# Fitting a minibinder to an ArsR family regulator

The surface this binder covers is mostly helical, with a short loop alongside, and mixes arginines and acidic residues with nonpolar side chains. It belongs to an ArsR family transcriptional regulator from Streptomyces.

Target sequence: MTTLRDRRVYRHAVLRCLYGAMERNRPEVSGTALREQLGLPDDDLGAACTYLVDEGLIMVDWTSHGTPATASLTHEGIRVMEGEEESDEAGPQG

The starting minibinder has 64 residues: SEEEEKARLRERILDLKERMLERGGVTPEQLAIVAAANRAEIGNESPEVLREAVRKLEEYLANN

Computed backbone of the complex, before any changes:
């Protein structure tokens, strides 16, 4: 079944997806798009998004079924992802 | 056995996905490869499907 390592990978993938979308001027991504782009079932996507909301890294509007309707990076989520991209080639934040 | 091979392949896929996501920059190609690997694992696919997922992940990492 889904391991703790799997869940870490899934959370990271959500952040990467949202960050990429933001770079393309689409700061809000539908849950349908997330599911399709990440290839995750609803339970795994929901758990990943819940964790990231609890961490303060994303904001989510939830469906009545406990799946994301829309998701976007918070300011802190953006800063975290900018830090990850800069770790390979150092540069000013921003 | 087939189940032991599938378990090893899933472990390999997880390692490769972690390496892909630890790299800087997120491209549609990276996400598509990760998504295909996720679908292969979730679909409880045959060892052949899992081997193909491994091959695609390894090829991407080797070329990038």

All structures and binding effects described here are computed, with none measured in the laboratory. Each trial alters the best design so far and is compared with it. At the outset, the binder cannot be placed on the target with confidence.

## The face of the binder's second helix

Trial 1 makes A35S, and computed binding goes down. Serine adds a hydroxyl to a small side chain, but neither version has a reliable position on the target, so contacts cannot explain the loss.

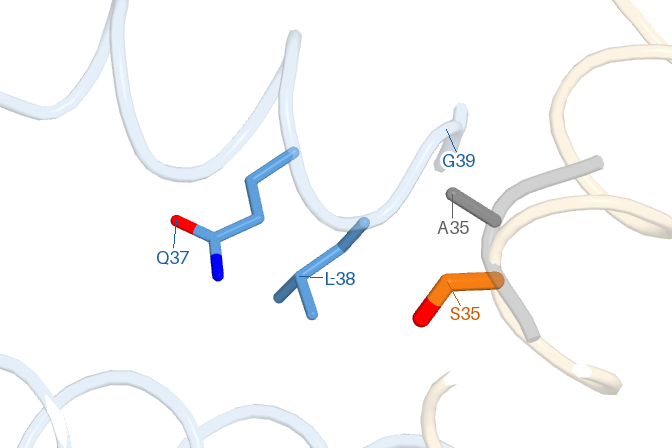
Binder change A35S, with the old side chain in gray, the new one in orange, and target Q37, L38 and G39 in blue. Throughout, dashed lines are the polar contacts of just the one model drawn; the text goes by what most predictions agree on, which may be fewer bonds.

Trial 2 tries E41F, and computed binding again goes down. Trading an acid for an aromatic ring leaves the placement unresolved, and the starting design stays.

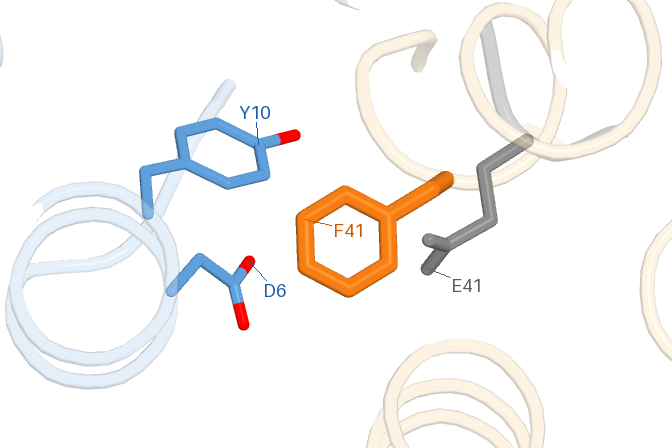
Binder change E41F, shown with target D6 and Y10.

With V34F in trial 3, computed binding goes up sharply. The binder now takes a definite position, with F34 resting against target V9, A13 and L38. These residues form a nonpolar patch, and the ring probably reaches across it as the shorter valine cannot. F34 is carried forward.

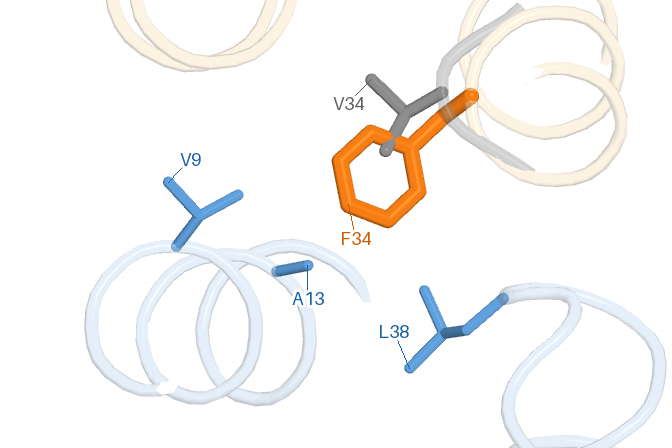
Binder change V34F beside target V9, A13 and L38.

## The loop between the binder's first and second helices

Trial 4 introduces V26T, and computed binding goes up. Valine lies against target R16; threonine keeps that contact, also meets target G20, and forms a hydrogen bond from its backbone to target R24. Since this bond uses the main chain, the gain may come from how the loop sits. T26 is kept.

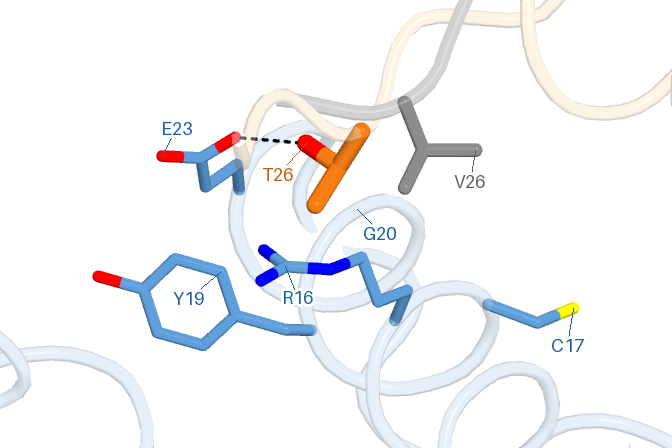
Binder change V26T among target R16, C17, Y19, G20 and E23.

Trial 5 combines G24E+T26A+R39T, which sends computed binding far down. Binder position 24 only grazes target R16, before and after. Binder A26 still touches target R16 but loses G20 and the bond to R24. On the second helix, binder R39 hydrogen-bonds to the backbone of target E36 and lies against target G39, whereas the shorter T39 has no lasting contact. Either loss could matter, and the trial cannot separate them.

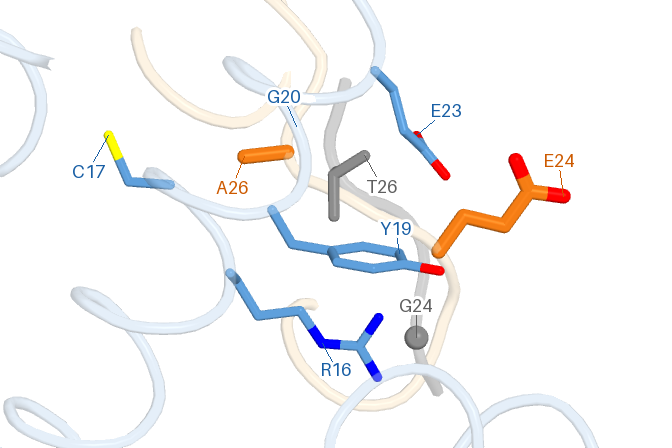
Binder changes T26A+G24E, with target R16, C17, Y19, G20 and E23.

## Polar contacts along both helices

In trial 6, N38T brings computed binding down. The amide of binder N38 hydrogen-bonds to the backbone of target L38, while threonine instead leans on target G39. In this setting, the new contact apparently does not repay the missing bond.

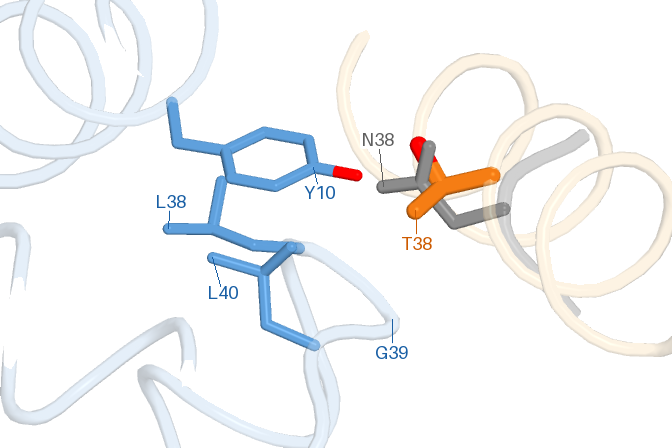
Binder change N38T near target Y10, L38, G39 and L40.

Trial 7 makes E18D+L21W+P28D, and computed binding goes down. Binder D18 keeps the salt bridge to target R5 and adds one to R8, but gives up glutamate's contact with target V9. Binder W21 also leaves V9, while retaining leucine's contacts with target H12, A13 and R16. Binder D28 pairs with target R24, which proline only brushes.

Elsewhere, binder K17 reaches target V9, binder F34 reaches target Y10, and the backbone of binder G25 bonds to target R16, but binder T26 loses its bond to target R24. New salt bridges do not guarantee a gain, perhaps because exposed charges are already well served by water.

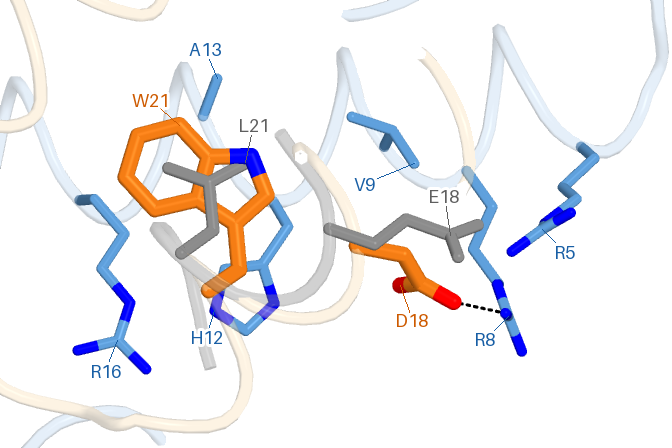
Binder changes L21W+E18D, with target R5, R8, V9, H12, A13 and R16.

Trial 8 reverses a charge with E41R, and computed binding goes down steeply. Binder E41 has no persistent partner on the target, and with arginine the whole placement becomes uncertain. The contacts offer no explanation.

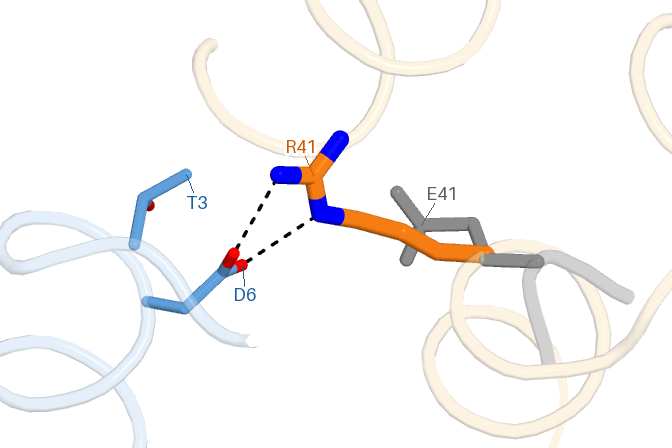
Binder change E41R, shown with target T3 and D6.

Trial 9 joins K17L+N38T+E41R, and computed binding goes up by a large margin. Binder R41 now forms a salt bridge with target D6 and a hydrogen bond with target Y10, a plausible advantage over glutamate near an acidic residue. Binder T38 again exchanges the bond to target L38 for contact with target G39. Binder L17 loses lysine's faint touch on target V9 and Y10, and binder F34 moves off V9.

N38T and E41R each lower computed binding alone, so their effects appear to depend on each other or on K17L. No single change can take the credit, and all three are carried forward.

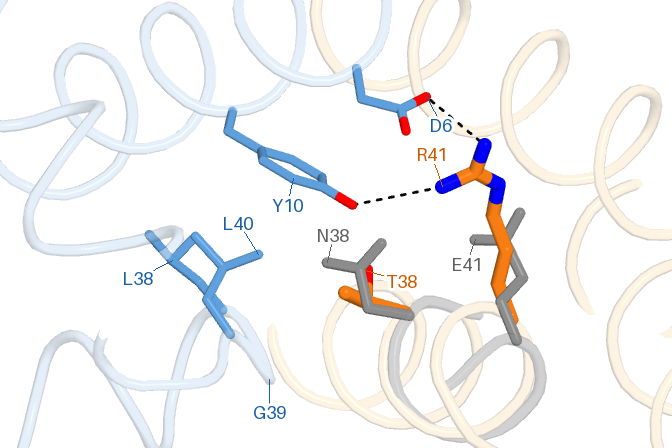
Binder changes N38T+E41R beside target D6, Y10, L38, G39 and L40.

## The loop and its flanking helices

With T26R in trial 10, computed binding goes far down. The backbone of binder T26 bonds to target R24, whereas the arginine variant has no dependable placement. A long, positive side chain may be a poor fit near target R16 and R24.

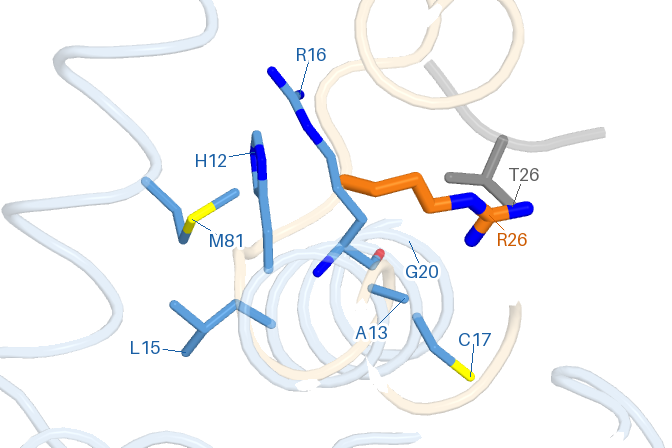
Binder change T26R, laid onto the earlier design's pose, with target residues including H12, R16, C17 and G20.

Trial 11 makes L14F on the first helix, and computed binding goes down sharply. Both side chains lie against target R5, D6 and V9, but binder I42 loses its contact with target P41. The bulkier ring may shift the binder enough to loosen that end of the second helix.

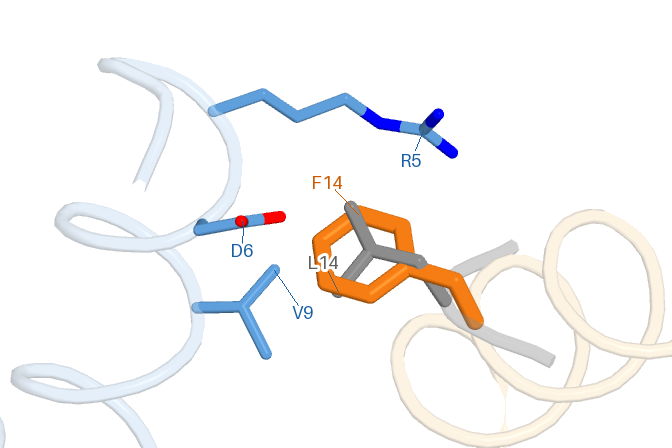
Binder change L14F next to target R5, D6 and V9.

Trial 12 restores starting residues with T26V+T38N+R41E, and computed binding goes a long way down. The reversal removes the binder residues that engage target R24, G39, D6 and Y10, and the complex is no longer well defined. Binder F34 and L17 remain, so together they appear insufficient to hold it, though the cost of each reversal is unknown.

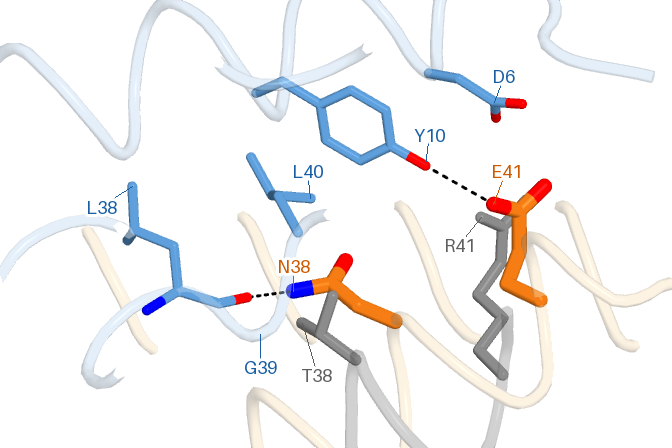
Binder changes T38N+R41E, with target D6, Y10, L38, G39 and L40.

Trial 13 places Q30F on the second helix, and computed binding goes up. Neither side chain makes sustained contact with the target. Elsewhere, binder R39 gains a salt bridge with target E36, and binder L14 loses touch with target D6. The benefit may be indirect, through a small shift in how the helices sit, since contacts at position 30 do not explain it. F30 joins the best design so far.

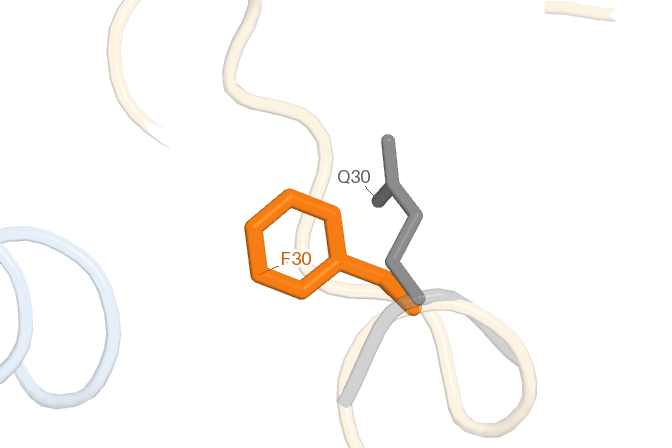
Binder change Q30F, with no target residue close enough to be drawn.

## Nonpolar side chains facing the target's helices

In trial 14, L14N takes computed binding far down. Binder L14 nestles against target R5 and V9, while the asparagine variant cannot be placed reliably. Asparagine is polar and less suited to helices. Taken with L14F, this suggests that the position needs both nonpolar character and a shape close to leucine's.

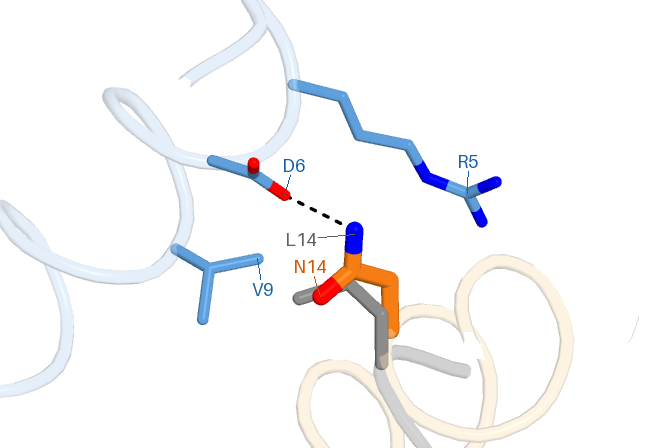
Binder change L14N near target R5, D6 and V9.

Trial 15 tries L21H, and computed binding goes down heavily. Binder L21 spans target V9, H12, A13 and R16. Histidine keeps H12, A13 and the backbone bond to R16, and adds another hydrogen bond to R16, but loses the close fit against V9 and R16. Binder T26 gains a bond to target E23, binder P28 meets target R24, and binder L31 moves from target Q37 to C17.

These additions seem not to replace leucine's nonpolar fit. Binder W21 in trial 7 also loses target V9, which agrees with this reading, although other changes accompany it.

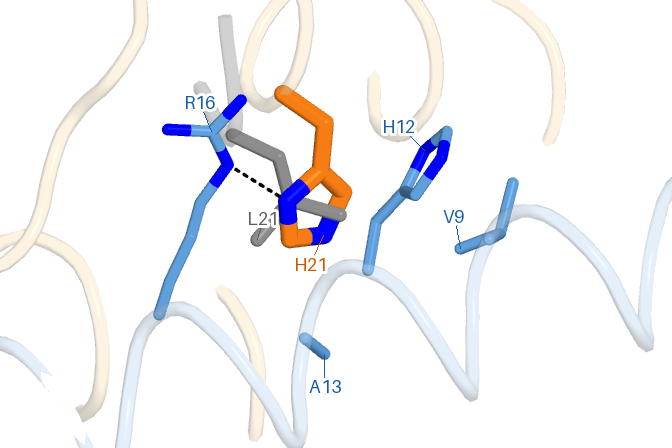
Binder change L21H among target V9, H12, A13 and R16.

Trial 16 makes A35W, and computed binding goes down by a wide margin. Alanine sits against target L38; tryptophan instead reaches target Q37 and G39 and bonds to the backbone of target E36. Binder R39 switches its hydrogen bond from that backbone to that of target G39, and binder F34 regains target V9. Meanwhile, binder L21 loses its fit against target R16, and binder T38 leaves target G39. The large ring probably disturbs a closely fitted interface, and A35 stays.

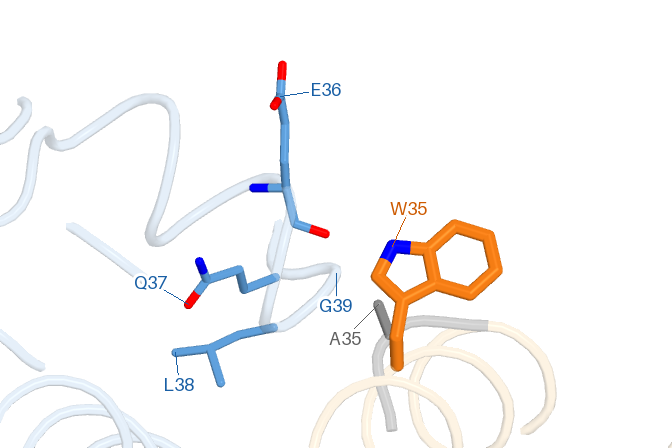
Binder change A35W beside target E36, Q37, L38 and G39.

## The interface as a whole

The best design overall comes from trial 13 and carries K17L+V26T+Q30F+V34F+N38T+E41R. Its computed binding is far above that of the start, and its interface is predicted with confidence.

Final sequence: SEEEEKARLRERILDLLERMLERGGTTPEFLAIFAAATRARIGNESPEVLREAVRKLEEYLANN

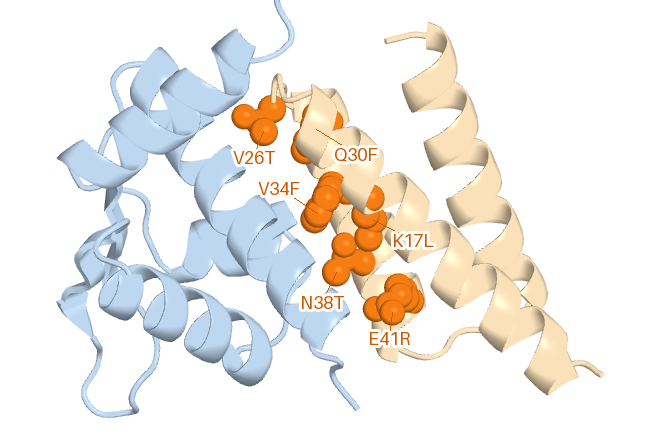
The final complex, with the target in pale blue, the binder in pale orange, and side chains that differ from the start as orange spheres.

The predictions favor a nonpolar center with carefully matched sizes. Binder F34 supplies an aromatic ring against target A13 and L38, with a small A35 beside it. Leucines at binder positions 14 and 21 cover target V9 and its neighbors, while binder L31 and I42 meet target Q37 and P41, respectively.

Around that center, they favor complementary charges: acidic binder D15 and E18 toward target R5, binder R39 toward target E36, and binder R41 toward target D6. A compact threonine suits binder position 26, whose backbone bonds to target R24. Binder T38 touches target G39 and, in the final complex, also bonds to the backbone of target L38. T38 and R41 are favored only as part of the combination that includes L17.

The predictions argue against bulk at binder position 35, phenylalanine or asparagine at 14, histidine at 21 and arginine at 26. They also discourage adding polar contacts at the expense of the nonpolar fit.